# Fitting a minibinder to TraA

A phenylalanine on a strand of the conjugal transfer protein TraA, from Bacteroidales, sits where two parts of a 69-residue minibinder converge. The binder's single strand and second helix both touch this ring, while its first helix lies against the target's helices.

Target sequence: MAKDPIYLAFSTQKGGAGKTTLTVLVASYLHYVRGYNVAVLDCDYPQHSIVEMRRRDLKQIKDDEYYRGLAYAQFTRLNKKAYPVIESSTERSIEDAERITSQAAFDIVFFDLPGTVNNPSVIRALSNMDYIFAPIVKESIINNADCKID

Starting binder: MSEYDKKFLKFLVRLARKYGLNSKDVGDFAVYPVKKKDDELGDIKKEVLEISKELKELVKIVEEEDDLL

Co-folded model of the target and the binder:
């Protein structure tokens, strides 16, 4: 029943930190507040912004008593571990998702793909999503290519 | 959502702002079903849309708090 995870991606013309941090926030909300089992594939090769963000956040939490106490209290209260962030690439994204979902049960897998749609690998990865979320602005309607990918 | 959840989410928002997140990056989203129909994903789709609205408001609140410094 919940054995088939839902593949989700955020799509925006604005690459880099905005889309990546949005993915992290939504994944964190679903995982820690709503209780879904979430995984995130960091497909922003070679930057791997989410992997780097996770590393820097853990360092900051380790080094700051206030944040360390806050994180510890929340994880203990929820009895819940951090969701996995998997280092991948656009080209390997679907294969890596299939691998990790065969090894553990997930409700949701987020794909953090590069922002450009000129890359055939990005278009192929998007065509394998269950849902793509795009901002409601005039420029985001340019993204209807995402909905026409077969 | 409990007050503890809200405090935790504000903590996460402040971390995200260090990476350049602002309230313009969080908004209303159009949902494009690619492989599954809406009725098969109805609850999760609605959860993501609701969460995005809540996060946008929370980011605005944190932005205003930071601007008062």
């Amino acid at each position: 029943m919940a054995k088939d995870p839902i593949y989700l991606a955020f799509s925006t013309q604005k690459g880099g930190a905005g889309k990546t941090t949005l993915t992290v926030l939504v994944a964190s909300y679903l995982h820690y507040v709503r209780g879904y089992n979430v995984a995130v594939l960091d497909c922003d090769y070679p930057q791997h912004s989410i992997v780097e963000m996770r590393r820097r956040d853990l360092k900051q939490i380790k080094d700051d008593e206030y944040y360390r106490g806050l994180a510890y209290a929340q994880f203990t209260r929820l009895n819940k571990k951090a969701y996995p962030v998997i280092e991948s690439s656009t080209e390997r994204s679907i294969e890596d998702a299939e691998r990790i979902t065969s090894q553990a049960a997930f409700d949701i897998v987020f794909f953090d793909l590069p922002g450009t749609v000129n890359n055939p690998s990005v278009i192929r990865a998007l065509s394998n999503m269950d849902y793509i979320f795009a901002p409601i602005v005039k420029e985001s309607i340019i993204n209807n290519a995402d909905c026409k990918i077969d | 959502m409990s007050e503890y959840d809200k405090k935790f989410l504000k903590f996460l928002v402040r971390l995200a702002r260090k990476y350049g997140l602002n309230s313009k990056d969080v908004g209303d989203f159009a949902v494009y079903p690619v492989k599954k129909k809406d009725d098969e994903l109805g609850d999760i789709k609605k959860e993501v849309l609701e969460i995005s609205k809540e996060l946008k408001e929370l980011v605005k609140i944190v932005e205003e708090e930071d601007d008062l410094l």

All structures and binding effects here are computed rather than measured, and may be mistaken. Each mutant is made from, and compared with, the best design so far, called the reference. Replacements are always in the binder, and TraA residues are marked "target".

## Lysine 36 to serine, aspartate 38 to serine

Are these loop replacements harmful or helpful?

Prediction: Neither, apparently. Position 36 leaves target Asp130, and position 38 loses its backbone hydrogen bond to target Tyr131, suggesting that both contacts are dispensable. The starting design remains the reference.

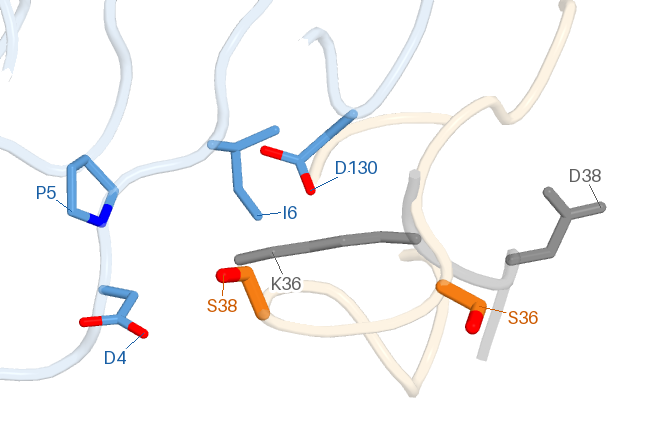
Serines replacing Lys36 and Asp38 near target Ile6 and Asp130, with old side chains gray, new ones orange and target residues blue. The close-ups each come from a single predicted structure, whose polar contacts are dashed; the text goes by what most predictions agree on, which may be fewer bonds.

## Tyrosine 4 to glutamate, valine 13 to alanine

What is the binding outcome of these first-helix replacements?

Prediction: No meaningful shift. Tyr4 rests against target Arg77, whereas Glu4 only grazes target Gln74. Position 13 brushes target Leu25 either way, so probably has little to lose.

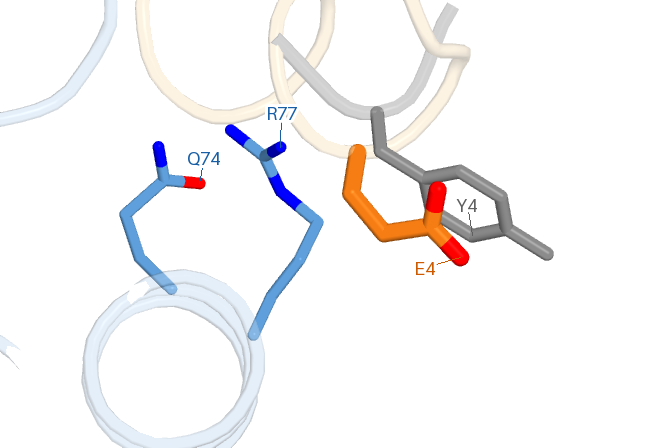
Tyrosine 4 to glutamate, beside target Gln74 and Arg77.

## Proline 33 to threonine, lysine 36 to valine

Does this mutant bind the target better?

Prediction: No, binding stays about the same. On the strand, Thr33 preserves proline's contact with target Tyr131. Val36 loses target Asp130, again without evident cost.

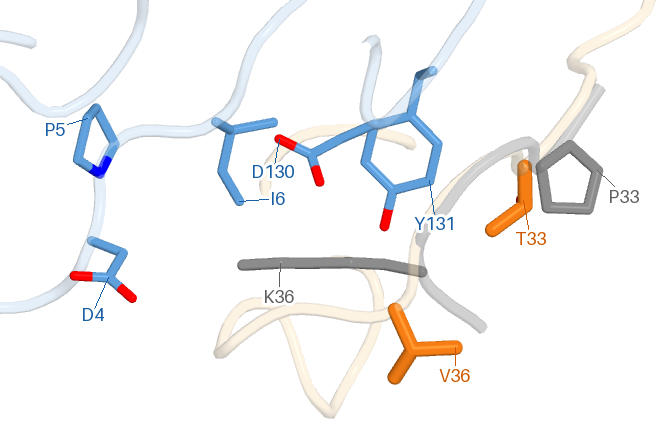
Proline 33 to threonine and lysine 36 to valine, near target Asp130 and Tyr131.

## Leucine 15 to phenylalanine, alanine 30 to lysine

Is this pair harmful or helpful?

Prediction: Apparently neither. In the first helix, Phe15 keeps target Asp57 but loses target Gln60. Strand position 30 still hydrogen-bonds to target Ala134 through its backbone, which lysine supplies just as alanine does.

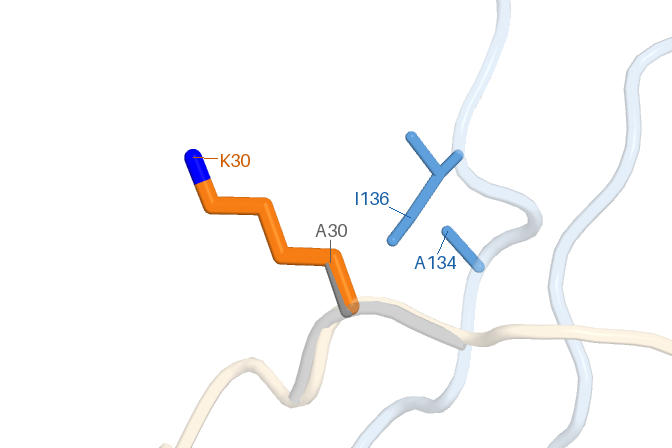
Alanine 30 to lysine, beside target Ala134 and Ile136.

## Valine 13 to alanine, alanine 16 to tyrosine

What do these first-helix replacements do to binding?

Prediction: Nothing appreciable. Ala16 touches only target Leu25, while Tyr16 adds target Thr21, Val24, Met53 and a hydrogen bond to target Asp57. Ala13 stays peripheral. The contacts do not explain why nothing is gained.

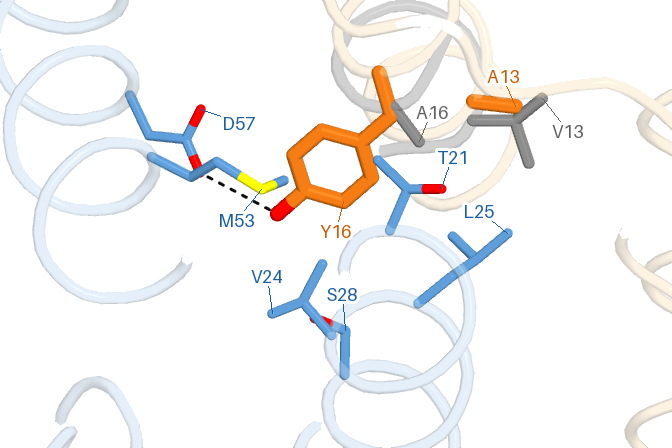
Valine 13 to alanine and alanine 16 to tyrosine, near target Leu25, Met53 and Asp57.

## Leucine 21 to tryptophan, isoleucine 51 to methionine

Do these replacements improve binding?

Prediction: No, the mutant binds worse. Loop residue Trp21 adds target Gly18, but nearby binder residues lose contacts. In the second helix, Met51 trades target Leu30 and Arg34 for target Val26. Either new shape might fit poorly, and neither is kept.

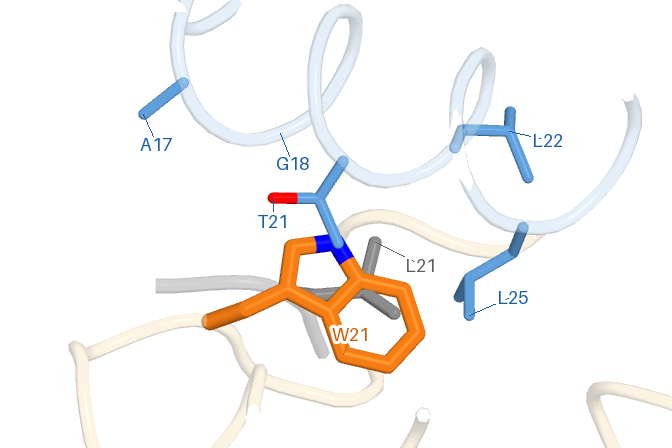
Leucine 21 to tryptophan, near target Gly18, Thr21 and Leu25.

## Leucine 21 to methionine, proline 33 to aspartate

Do these replacements hurt or help?

Prediction: Neither, it seems. Met21 keeps target Thr21 but leaves target Leu25. Asp33 still meets target Tyr131, suggesting that this contact does not require proline.

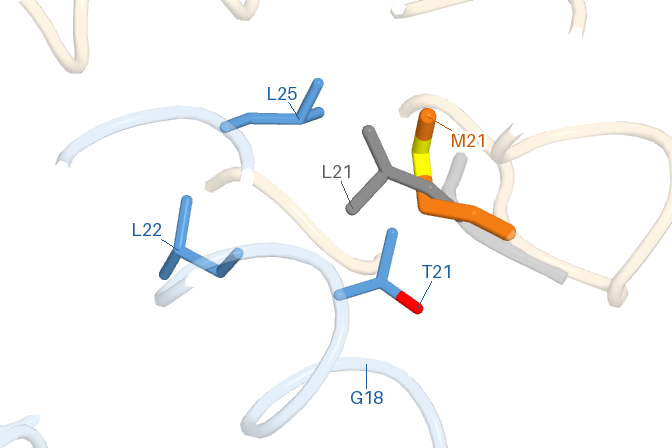
Leucine 21 to methionine, near target Thr21 and Leu25.

## Aspartate 25 to glutamate, isoleucine 51 to methionine

What is the binding outcome here?

Prediction: A reduction. Glu25 keeps its charge but loses the loop's salt bridge to target Lys14, and Met51 shifts as before. Two setbacks cast suspicion on the flexible methionine, although neither isolates it. Both replacements are dropped.

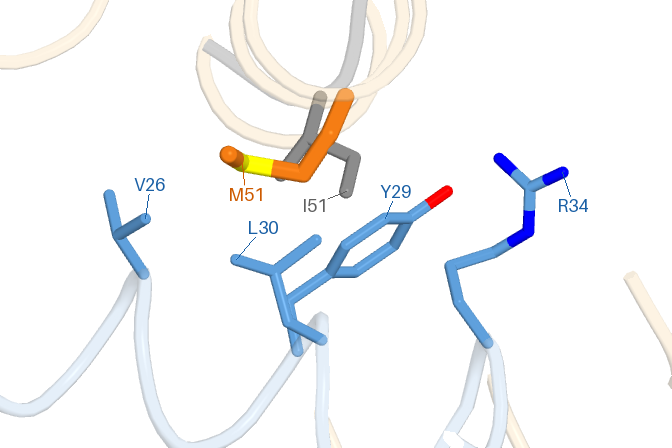
Isoleucine 51 to methionine, near target Val26, Tyr29, Leu30 and Arg34.

## Leucine 9 to phenylalanine, isoleucine 51 to alanine

Does this pair strengthen binding?

Prediction: No, it stays about level. The small Ala51 retains only target Tyr29, while Phe9 in the first helix adds target Ser28. The larger ring may offset the lost packing.

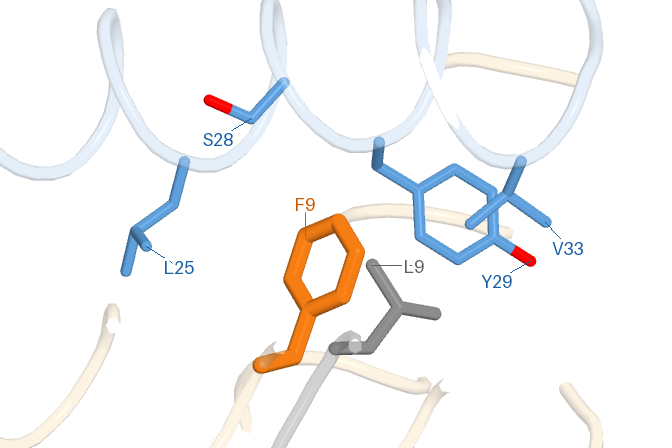
Leucine 9 to phenylalanine, near target Ser28, Tyr29 and Val33.

## Phenylalanine 11 to threonine, leucine 41 to glutamate

Are these polar replacements harmful or helpful?

Prediction: Neither, apparently. In the first helix, Thr11 exchanges target Ile61 for target Leu70. In the second, Glu41 leaves target Ile6 and Tyr131, but binder Ile44 picks up the former, perhaps compensating.

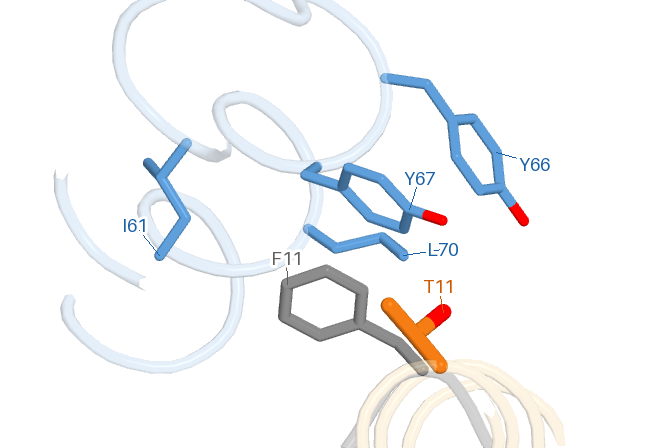
Phenylalanine 11 to threonine, near target Ile61, Tyr67 and Leu70.

## Phenylalanine 29 to valine, isoleucine 44 to phenylalanine

What happens to binding?

Prediction: No real change. Strand residue 29 gives up most of a hydrophobic patch, keeping only target Phe133. Phe44 in the second helix adds target Ile6, Leu8 and Leu30, so loss and gain may cancel.

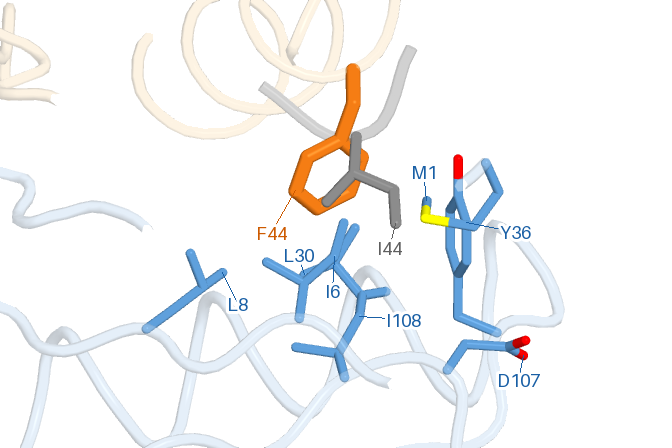
Isoleucine 44 to phenylalanine, near target Ile6, Leu8 and Leu30.

## Leucine 9 to isoleucine, lysine 35 to asparagine

Does this mutant bind more tightly?

Prediction: No, about equally. Ile9 keeps leucine's partners, target Tyr29 and Val33. Loop residue Asn35 swaps packing for extra hydrogen bonds to the backbone of target Ser127, Met129 and Asp130, possibly an even trade.

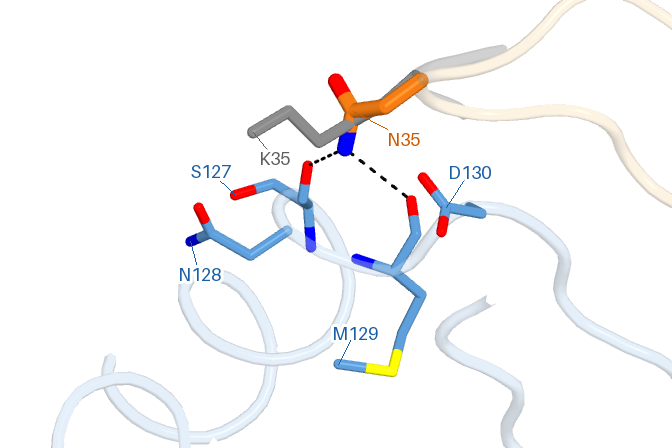
Lysine 35 to asparagine, beside target Ser127, Met129 and Asp130.

## Phenylalanine 11 to methionine, leucine 15 to phenylalanine

Is this combination harmful or helpful?

Prediction: Helpful, apparently. Met11 keeps target Ile61 and Tyr67 and adds target Leu70. One helical turn away, Phe15 keeps target Asp57 and Gln60 and also reaches target Ile61 and Tyr67. Phe15 misses those two in the earlier mutant retaining Phe11, so the flexible methionine may make room for its ring on this hydrophobic patch. This mutant becomes the reference.

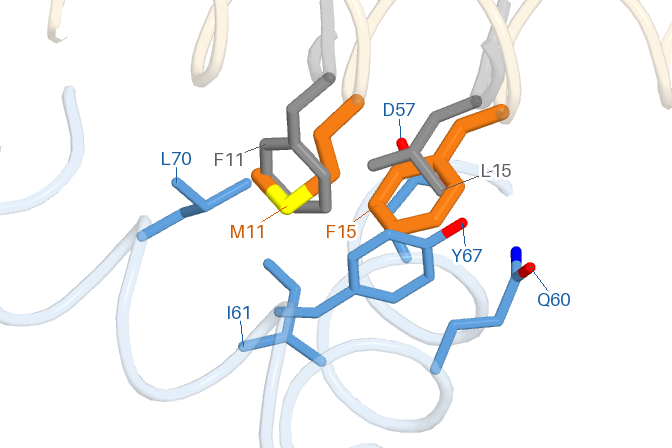
Phenylalanine 11 to methionine and leucine 15 to phenylalanine, near target Ile61, Tyr67 and Leu70.

## Tyrosine 19 to aspartate, valine 34 to isoleucine

What is this pair's effect on binding?

Prediction: No meaningful shift. In the first helix, Asp19 loses target Met53 and a hydrogen bond to target Asp57, perhaps balanced by a salt bridge to target Arg56. Loop residue Ile34 reproduces valine's contacts.

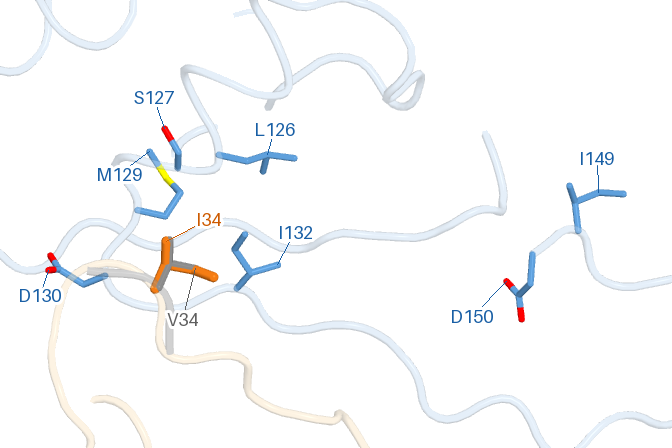
Valine 34 to isoleucine, near target Ser127 and Ile132.

## Serine 52 to leucine, glutamate 54 to alanine

Do these second-helix replacements improve binding?

Prediction: Yes, binding goes up. Ser52 hardly reaches target Val26, whereas Leu52 settles against it and target Phe10. Ala54 forfeits a hydrogen bond to target Tyr29 and a salt bridge to target Arg34. Hydrophobic burial plausibly outweighs those losses, though neither replacement is tested alone. Both enter the reference.

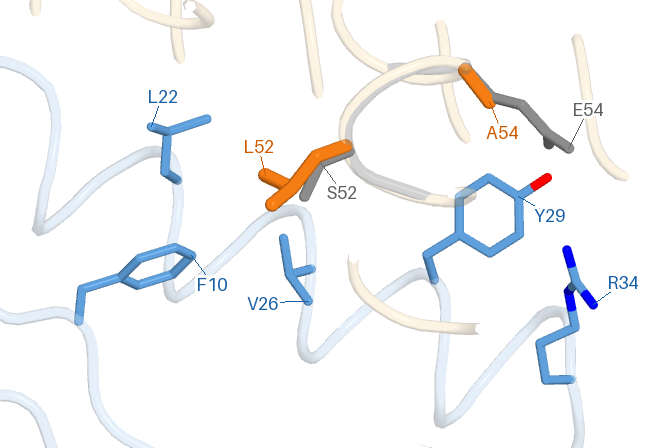
Serine 52 to leucine and glutamate 54 to alanine, near target Phe10, Val26, Tyr29 and Arg34.

## Lysine 36 to serine, leucine 55 to tyrosine

Are these replacements harmful or helpful?

Prediction: Very harmful, apparently. Leu55 in the second helix lies against target Leu25, Val26 and Tyr29, while Tyr55 abandons the last two for target Leu22. Binder Asp5 also loses its hydrogen bond to target Gln74. Ser36 merely grazes target Asp130, making the bulky tyrosine the likelier cause. Neither is kept.

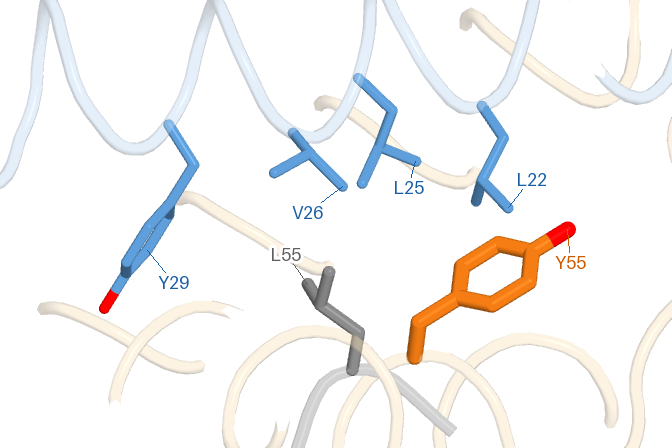
Leucine 55 to tyrosine, near target Leu22, Leu25, Val26 and Tyr29.

## Alanine 30 to lysine, alanine 54 to lysine

What do two lysines do to binding?

Prediction: Little. Lys30 preserves the backbone pairing with target Ala134. Lys54 leans on target Tyr29 but approaches the positive target Arg34, so repulsion may cancel the added packing.

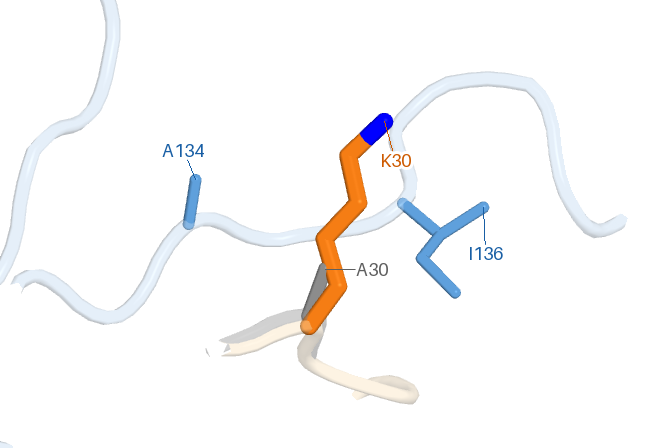
Alanine 30 to lysine, beside target Ala134 and Ile136.

## Tyrosine 19 to aspartate, leucine 55 to tyrosine

Does this mutant bind better?

Prediction: No, binding stays about the same. Asp19 again pairs with target Arg56. This time Tyr55 keeps target Tyr29 and hydrogen-bonds to the backbone of target Leu25. Tyrosine's effect therefore seems to depend on how it settles, or on the accompanying replacement.

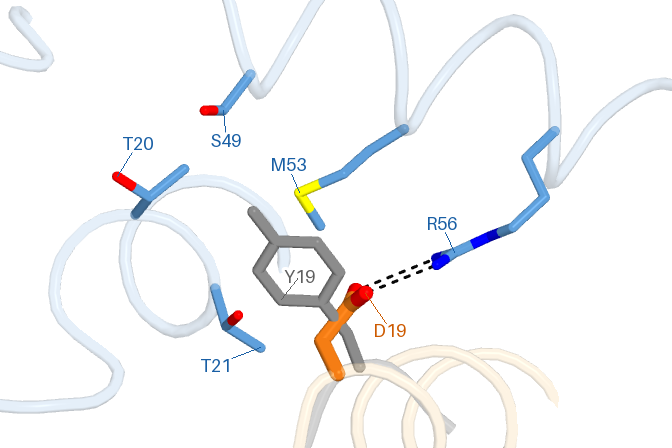
Tyrosine 19 to aspartate, near target Thr21 and Arg56.

## Tyrosine 4 to glutamate, valine 34 to isoleucine

Does this combination hurt or help?

Prediction: Apparently neither. Position 4 only skims target Gln74 before and after, and Ile34 retains target Ser127 and Ile132. The interface probably changes too little to matter.

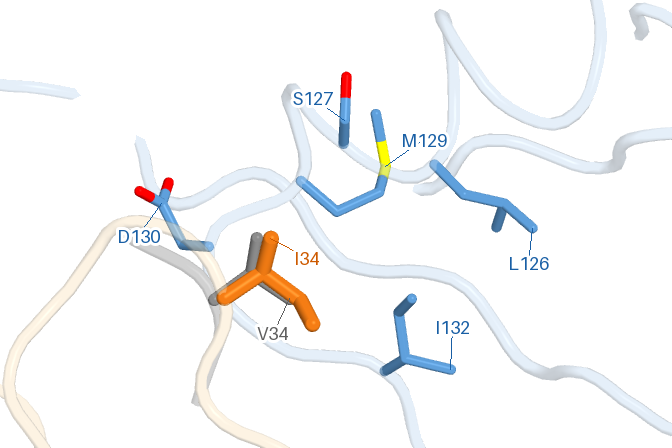
Valine 34 to isoleucine, near target Ser127 and Ile132.

## What TraA wants from a binder

The best design carries Met11, Phe15, Leu52 and Ala54. It is predicted to bind far better than the start, with a confidently modelled interface.

Final binder: MSEYDKKFLKMLVRFARKYGLNSKDVGDFAVYPVKKKDDELGDIKKEVLEILKALKELVKIVEEEDDLL

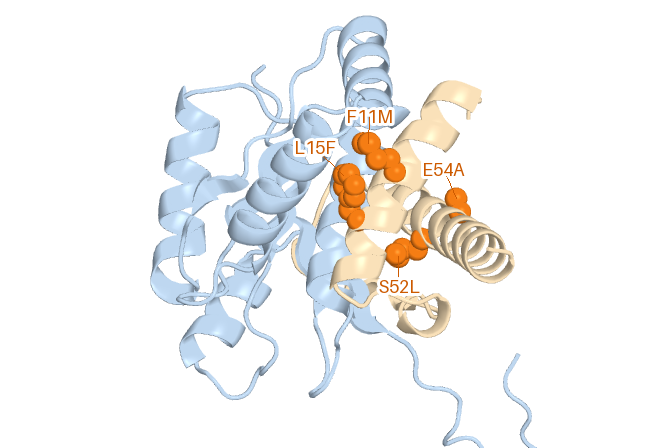
The final complex, with the target pale blue, the binder pale orange and the replaced side chains as orange spheres.

The predictions favor hydrophobic packing from both helices. In the first, flexible Met11 and aromatic Phe15 together cover target Ile61 and Tyr67. In the second, aliphatic Ile51, Leu52 and Leu55 surround target Val26, with a small alanine at 54. Between the helices, the backbone of binder residues 28 to 34 pairs with the target, while Phe29, Val31, Val48 and Leu49 gather around target Phe133.

Positions 4, 30, 33 and 36 appear tolerant. The predictions argue against methionine at 51 and for caution with tyrosine at 55, tryptophan at 21 and glutamate at 25, though each is seen only in pairs. Extra contacts alone do not ensure a predicted gain, and both improvements come from neighboring replacements that extend packing on the target's hydrophobic surface.